# Substitutions in a minibinder against a von Hippel-Lindau protein

Target, the von Hippel-Lindau disease tumor suppressor protein of Actinoplanes xinjiangensis (possibly a single domain): MVTVLSAQREKDLRSIETDKRTEIDFVNHRDESVVIYWLDYQGARERYLVLDSGDARQQPTFVGHPWVITTMGGHSLAVVLPADRPAQATIT

Starting minibinder, 70 residues: MINVFKVGNYIYYEMPLPKGKALAIQYDPETDTYAIFLERRGKPPFLVSHDLSREELKEEFLKALKEALQ

Structure prediction before any mutation:
């Protein structure tokens, strides 16, 4: 299972260097598009994709790398932490 | 040299490039479709294109390669 955290946790999180590959299957159950960012080793956002309502996308990543989800208007929705094996993250 | 590996149900064909980059082709055998990712040292793979047929793959890979080598 991926871990879904409050968006307020973003300020305290950043990627840590690991060699363990994993994957997040992002599934957008909202009725609007969302923006998905990777948080780098300094905690800065890097935009990776826009996911339209009802769509899903497989995102390869690493254990220990946080992801931030926002609305198109920039409202932060959640932080997602990968599991140690491929798993789904449903955005609601 | 091309590295081949699986993650989940996907098969990846990874071509190393200069400056710590790589291009990876992801094959989904369940849908018979391809995606292309740009890999950069320390970062998660970045999706360049997806839902490609076998016929579309060559042109899209060459585009991605040109961009990655700049």

The site lies mostly on target strands and includes an aromatic patch (Trp38, Tyr48, Trp67) with Glu46 nearby, the stretch from Arg57 to Phe62, and a polar segment from Arg21 to Glu23 near the loop residue Pro86. The binder meets it with several strands and a loop spanning residues 42 to 45.

All structures and binding effects here come from computation, not from experiment. Each step is compared with the working design, the best one up to that point.

## Step 1: p.Phe37Leu/p.His50Asn

With p.Phe37Leu/p.His50Asn, predicted binding is weaker. Leu37 still rests against target Pro60, as the larger phenylalanine does. In a binder loop, His50 lies against target Arg57 and hydrogen-bonds to it, whereas Asn50 only grazes it. Either change could be responsible, and neither is kept.

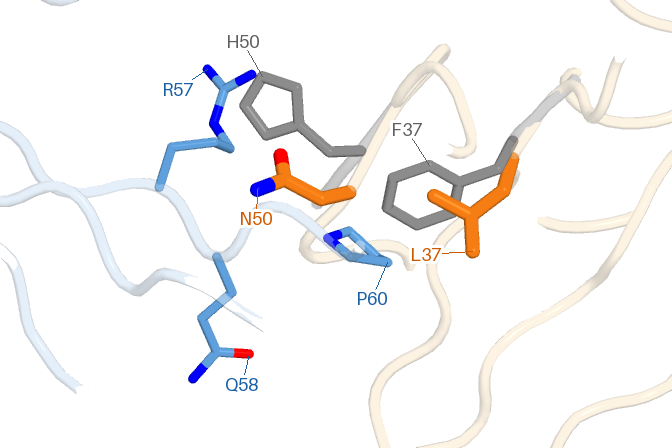
The p.Phe37Leu/p.His50Asn substitutions, with old side chains in gray, new ones in orange, and target Arg57, Gln58 and Pro60 in blue. Throughout, dashed lines are the polar contacts of just the one model drawn; the text counts only contacts that most of the models share.

## Step 2: p.Lys43Trp/p.Pro44Ile

The p.Lys43Trp/p.Pro44Ile variant is a far poorer predicted binder and cannot be placed reliably on the target. In the working design's loop, Lys43 lies against target Trp38 and forms a salt bridge with Glu46. Pro44 nestles among target Trp38, Tyr48, Thr61 and Trp67, its backbone hydrogen-bonded to Tyr48. The pair removes both a complementary charge and a rigid ring suited to aromatic surfaces.

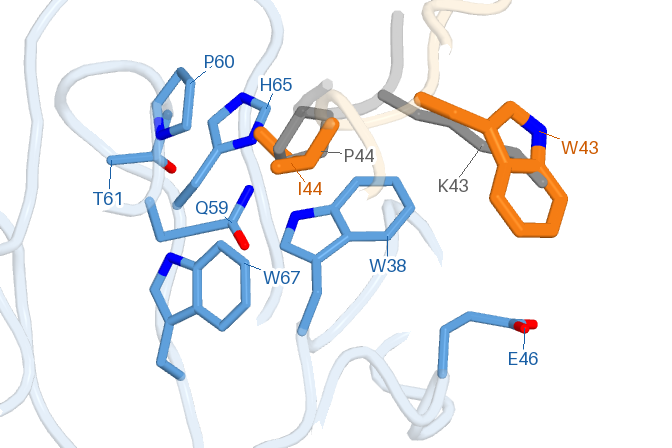
Close-up of p.Lys43Trp/p.Pro44Ile with target Trp38, Glu46, Thr61 and Trp67.

## Step 3: p.Gly42Asp/p.His50Lys

The predicted effect of p.Gly42Asp/p.His50Lys is negative. Asp42 keeps the loop's backbone hydrogen bond to target Tyr41 and adds packing there, but brings its charge close to target Glu17. Lys50 loses the hydrogen bond to target Arg57 and sets a positive charge beside it. Repulsion plausibly outweighs a new salt bridge between binder Glu39 and target Arg21.

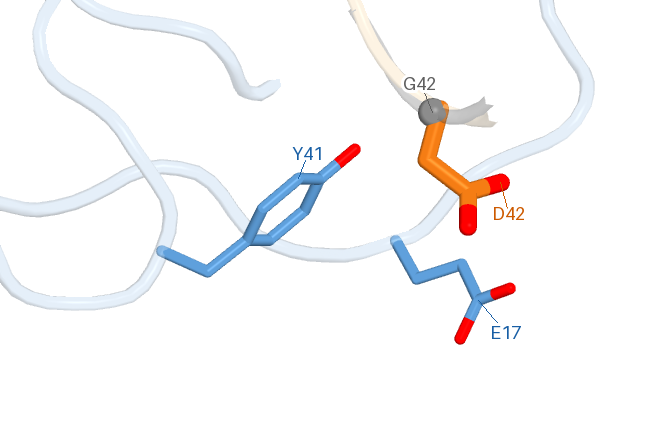
The p.Gly42Asp substitution with target Glu17 and Tyr41.

## Step 4: p.Lys43Gly/p.Pro44Leu

Predicted binding is much weaker with p.Lys43Gly/p.Pro44Leu, and no dependable binding mode emerges. Glycine has no side chain to reach target Trp38 or Glu46, and leucine lacks proline's backbone constraint, so the loop may become too flexible.

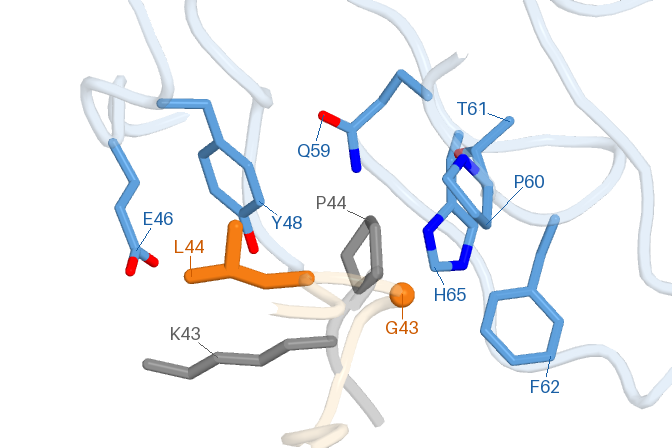
View of p.Lys43Gly/p.Pro44Leu with target Glu46, Tyr48 and Thr61.

## Step 5: p.Val7Trp/p.Gly20Asn

The p.Val7Trp/p.Gly20Asn pair is predicted to boost binding. On the binder's first strand, Val7 reaches only target Pro86, while Trp7 also covers Arg21, Thr22 and Glu23. This wider coverage is the likelier cause, since loop position 20 makes no lasting target contact before or after. Binder Phe5 loses its packing against target Arg21, as does binder Tyr10 against Glu23 and Gln58. Both substitutions enter the working design.

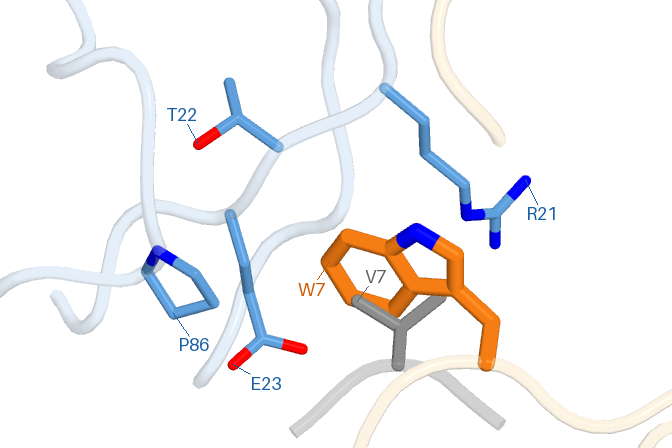
The p.Val7Trp substitution with target Arg21, Thr22, Glu23 and Pro86.

## Step 6: p.Pro45Arg/p.Phe46Ser

Introducing p.Pro45Arg/p.Phe46Ser gives a far poorer predicted binder. Arg45 retains proline's backbone hydrogen bond to target Gln59 and its contact with Pro60, but approaches the like-charged Arg21. On the binder's fifth strand, the small Ser46 hardly reaches target Tyr48, against which Phe46 rests. Repulsion and lost aromatic packing may both contribute.

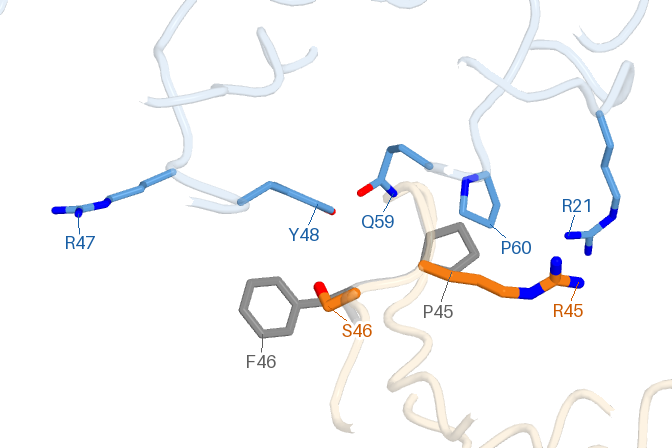
Close-up of p.Pro45Arg/p.Phe46Ser with target Arg21, Tyr48, Gln59 and Pro60.

## Step 7: p.Pro44Gln/p.Phe46Ile

For p.Pro44Gln/p.Phe46Ile, the predicted effect is strongly negative, and the binder's placement becomes uncertain. Both original rings contact target Tyr48. A flexible, polar glutamine and a branched isoleucine probably fit this aromatic surface less well.

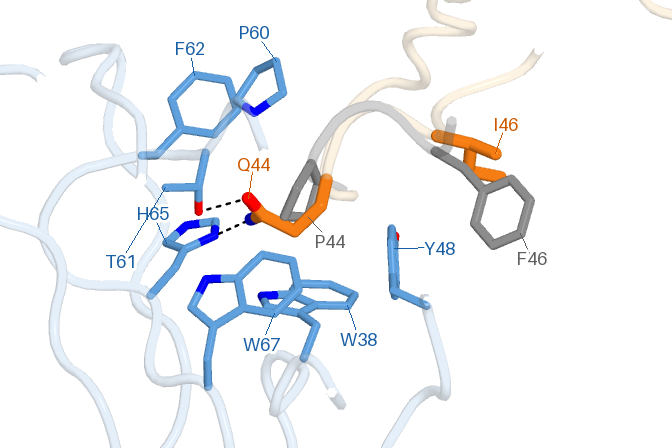
View of p.Pro44Gln/p.Phe46Ile with target Trp38, Tyr48 and Trp67.

## Step 8: p.Lys43Glu/p.Pro44Asp

The acidic pair p.Lys43Glu/p.Pro44Asp is predicted to diminish binding sharply. No trustworthy complex is obtained, so the explanation rests on chemistry: Glu43 would reverse the charge facing target Glu46, and Asp44 would put a carboxylate in the aromatic patch.

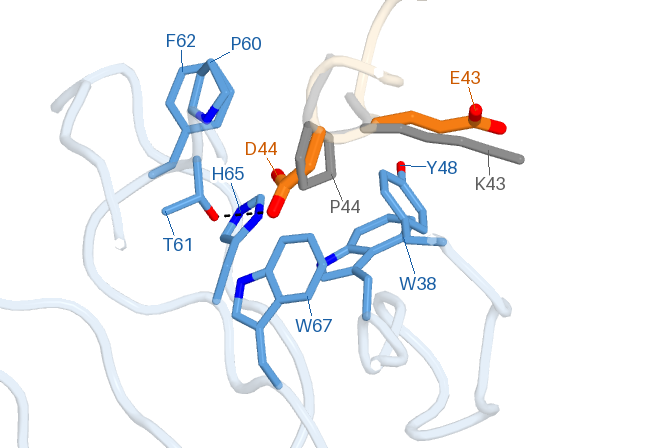
The p.Lys43Glu/p.Pro44Asp substitutions with target Trp38, Tyr48 and Trp67.

## Step 9: p.Lys43Phe/p.Pro44Met

With p.Lys43Phe/p.Pro44Met, predicted binding is far weaker, again without a reliable placement. Both new side chains are hydrophobic, which suggests that nonpolar bulk cannot stand in for the shape and charge of the original loop.

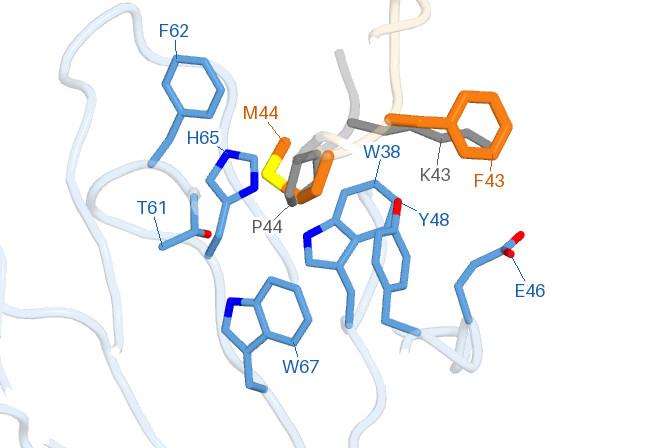
Close-up of p.Lys43Phe/p.Pro44Met with target Trp38, Glu46, Tyr48 and Trp67.

## Step 10: p.Pro45Leu/p.Leu47Phe

The p.Pro45Leu/p.Leu47Phe design is a much poorer predicted binder. Leu45 preserves the contacts with target Gln59 and Pro60. On the fifth strand, however, Phe47 gives up leucine's packing against target Arg57 and only brushes Gln58, and binder Trp7 loses target Pro86. Without Pro45, the loop may hold its neighbors less precisely.

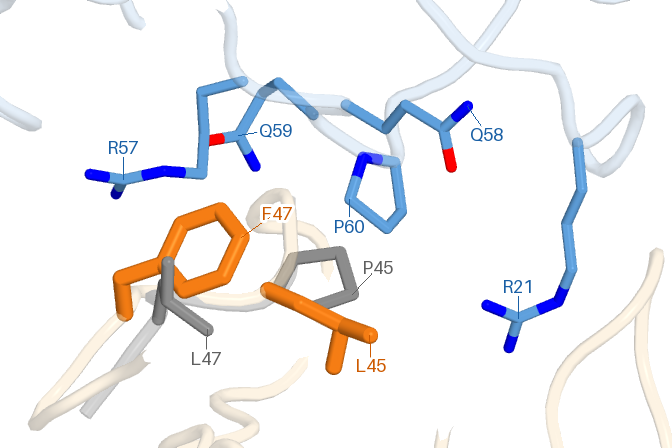
View of p.Pro45Leu/p.Leu47Phe with target Arg57, Gln58, Gln59 and Pro60.

## Step 11: p.Trp7Ile/p.Tyr13Leu

Substituting p.Trp7Ile/p.Tyr13Leu is predicted to diminish binding. Ile7 keeps none of tryptophan's contacts with target Arg21, Thr22, Glu23 and Pro86, the most visible loss. Position 13, on the second strand, does not engage the target with either residue, although an effect on the binder's fold is possible.

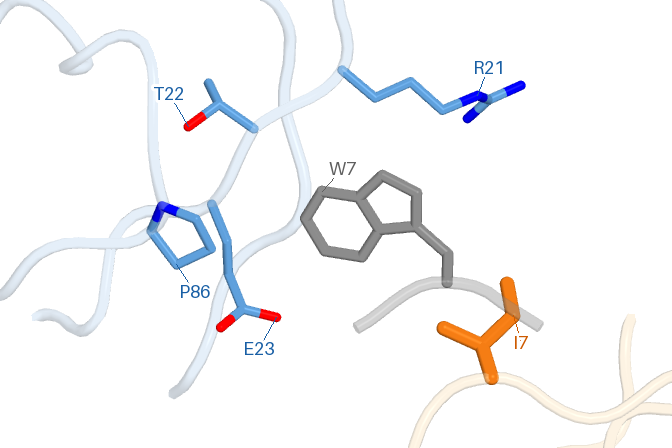
The p.Trp7Ile substitution with target Arg21, Thr22, Glu23 and Pro86.

## Step 12: p.Tyr10Phe/p.Lys43His

The variant carrying p.Tyr10Phe/p.Lys43His is a poorer predicted binder. On the second strand, Phe10 lacks the hydroxyl with which Tyr10 hydrogen-bonds to target Gln58. His43 stays against target Trp38 but, being shorter than lysine and mostly neutral, forms no salt bridge with Glu46. Either polar loss could matter.

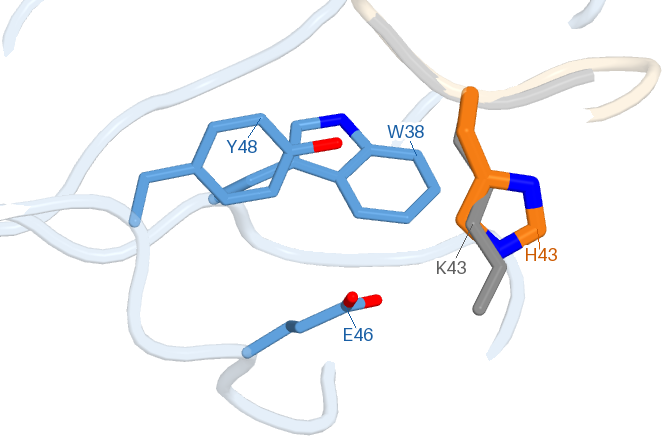
Close-up of p.Lys43His with target Trp38, Glu46 and Tyr48.

## Step 13: p.Pro45Arg/p.Phe46Trp

The predicted effect of p.Pro45Arg/p.Phe46Trp is large and negative. Trp46 maintains contact with target Tyr48 and extends to target Arg47. Arg45 again keeps proline's contacts but sits near target Arg21, which binder Trp7 no longer covers. Since Arg45 fares badly beside both a small and a large neighbor, its charge or the missing proline is the likely common cause.

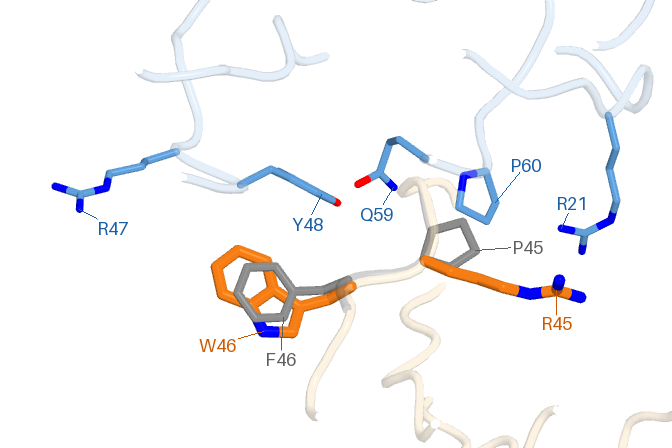
View of p.Pro45Arg/p.Phe46Trp with target Arg21, Arg47, Tyr48 and Pro60.

## Step 14: p.Gln26Arg/p.Leu47Tyr

Predicted binding is stronger with p.Gln26Arg/p.Leu47Tyr. Where Leu47 contacts only target Arg57, Tyr47 lies along Arg57 and Gln58 and hydrogen-bonds to the Gln58 backbone. Its ring suits the long side chains of these polar residues. On the third strand, Arg26 lightly touches target Glu23 and Gln58, whereas Gln26 has no stable contact. Their contributions cannot be separated, and both are carried forward.

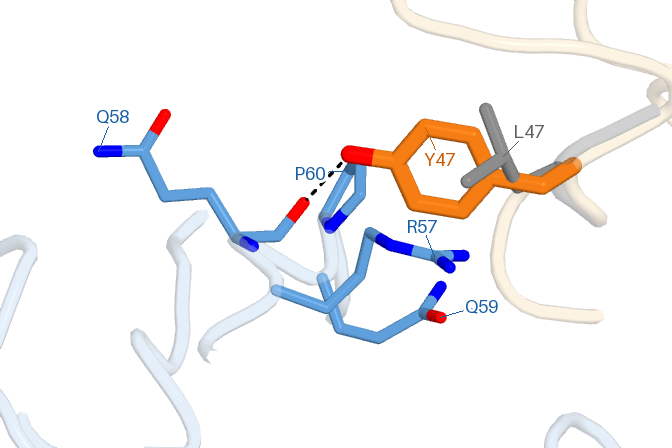
The p.Leu47Tyr substitution with target Arg57, Gln58, Gln59 and Pro60.

## Step 15: p.Phe37Ser/p.Lys43Arg

Combining p.Phe37Ser/p.Lys43Arg is predicted to diminish binding greatly. Arg43 reproduces lysine's contact with target Trp38 and its salt bridge with Glu46. Ser37, on the fourth strand, loses target Pro60, and binder Trp7 comes away from target Arg21, Thr22 and Pro86. The contacts point toward the missing phenylalanine, without clearing Arg43.

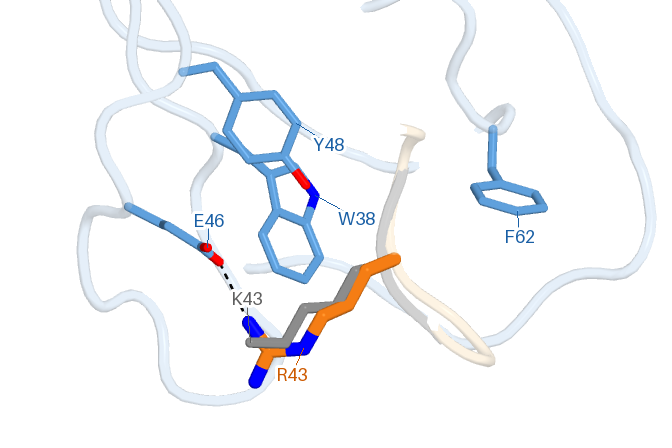
Close-up of p.Lys43Arg with target Trp38, Glu46 and Tyr48.

## Step 16: p.Trp7Val/p.Tyr10Asn

The p.Trp7Val/p.Tyr10Asn design is a better predicted binder. The restored Val7 now reaches target Arg21, Thr22, Glu23 and Pro86, just as tryptophan does. Asn10 hydrogen-bonds to target Glu23 and Gln58, which Tyr10 by this stage only skims. Binder Phe5 regains target Arg21, and binder Tyr12 trades a hydrogen bond to Arg21 for one to Glu23, plus packing against Pro60. The smaller pair may let these strands settle closer, and the working design adopts both.

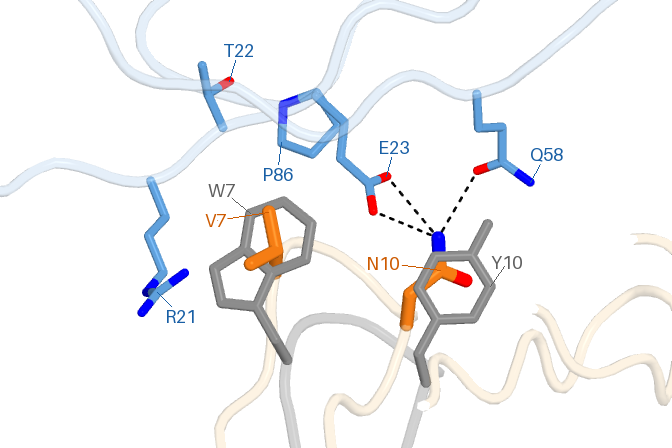
View of p.Trp7Val/p.Tyr10Asn with target Arg21, Glu23, Gln58 and Pro86.

## Step 17: p.Phe5Leu/p.Val7Tyr

With p.Phe5Leu/p.Val7Tyr, the predicted effect is negative. Leu5 stays against target Arg21, but Tyr7 retains only Arg21, losing Thr22, Glu23 and Pro86. Binder Asp28 also loses its hydrogen bond to target Gln58. Across the variants at position 7, fit with the surrounding residues appears to matter more than size.

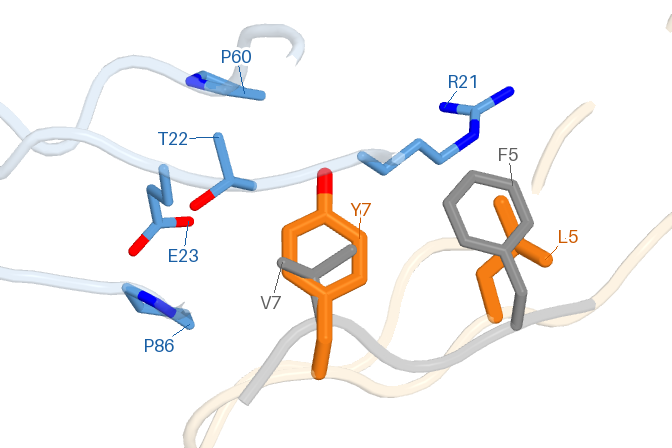
The p.Phe5Leu/p.Val7Tyr substitutions with target Arg21, Thr22, Glu23 and Pro86.

## Step 18: p.Tyr47Phe/p.His50Thr

Predicted binding is essentially unchanged by p.Tyr47Phe/p.His50Thr. Phe47 loses the hydrogen bond to the target Gln58 backbone but spans Arg57, Gln58 and Gln59. Thr50 gives up histidine's hydrogen bond and most of its contact with target Arg57. New salt bridges, from binder Arg26 to target Glu23 and binder Glu39 to target Arg21, may compensate. The working design keeps Tyr47 and His50.

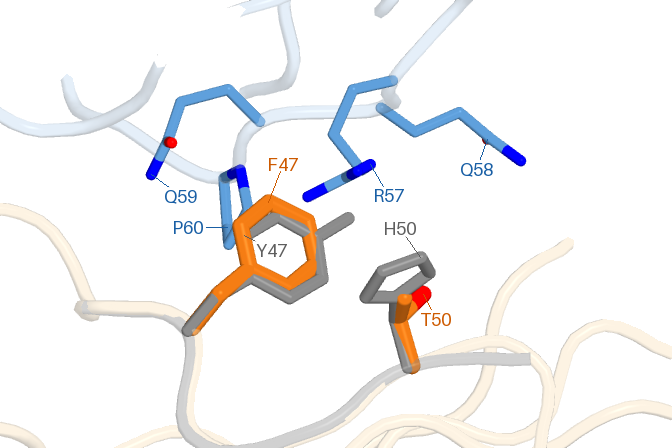
Close-up of p.Tyr47Phe/p.His50Thr with target Arg57, Gln58 and Gln59.

## Step 19: p.Val7His/p.Pro44Leu

The p.Val7His/p.Pro44Leu variant is a far poorer predicted binder, with no credible position on the target. His7 replaces a well-seated valine and may contribute. Still, the pattern of earlier Pro44 replacements recurs with Lys43 and Phe46 intact, which implicates the loss of proline from the aromatic patch.

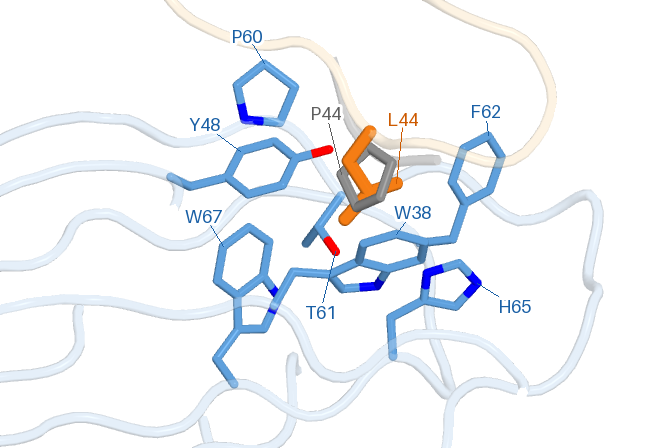
The p.Pro44Leu substitution with target Trp38, Tyr48, Thr61 and Trp67.

## The final design and what the target favors

The best design, from step 16, carries p.Tyr10Asn/p.Gly20Asn/p.Gln26Arg/p.Leu47Tyr. It is a far better predicted binder than the starting design, and its interface is modelled with confidence.

Final sequence: MINVFKVGNNIYYEMPLPKNKALAIRYDPETDTYAIFLERRGKPPFYVSHDLSREELKEEFLKALKEALQ

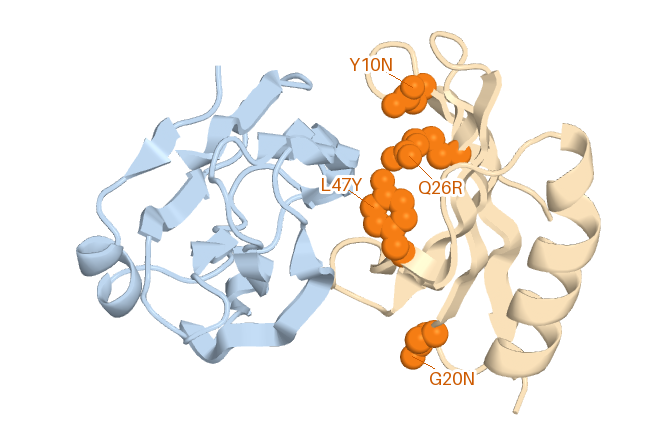
The whole final complex, with the target in pale blue, the binder in pale orange, and side chains that differ from the start as orange spheres.

The predictions favor, above all, binder Pro44 among target Trp38, Tyr48, Thr61 and Trp67. Every variant lacking it fares far worse, although each carries a second substitution. Around it, they favor a long cationic side chain at 43 for target Glu46, proline at 45, and phenylalanines at 37 and 46 against target Pro60 and Tyr48.

Along target Arg57 and Gln58, an aromatic residue at binder position 47 is favored when Pro45 is present, and the hydrogen bonds of Tyr47 and His50 appear replaceable if other contacts compensate. Near target Arg21 and Glu23, the preferred arrangement is Phe5 and a compact Val7, with Asn10 and Tyr12 supplying hydrogen bonds. Binder Glu14 pairs with target Arg21, while binder Arg26 and Asp28 hydrogen-bond to target Gln58.

The predictions disfavor replacing either loop proline, shrinking Phe37 or Phe46 to serine, and placing like charges together: an acid at binder position 42 near target Glu17, or a base at 45 or 50 near target Arg21 or Arg57.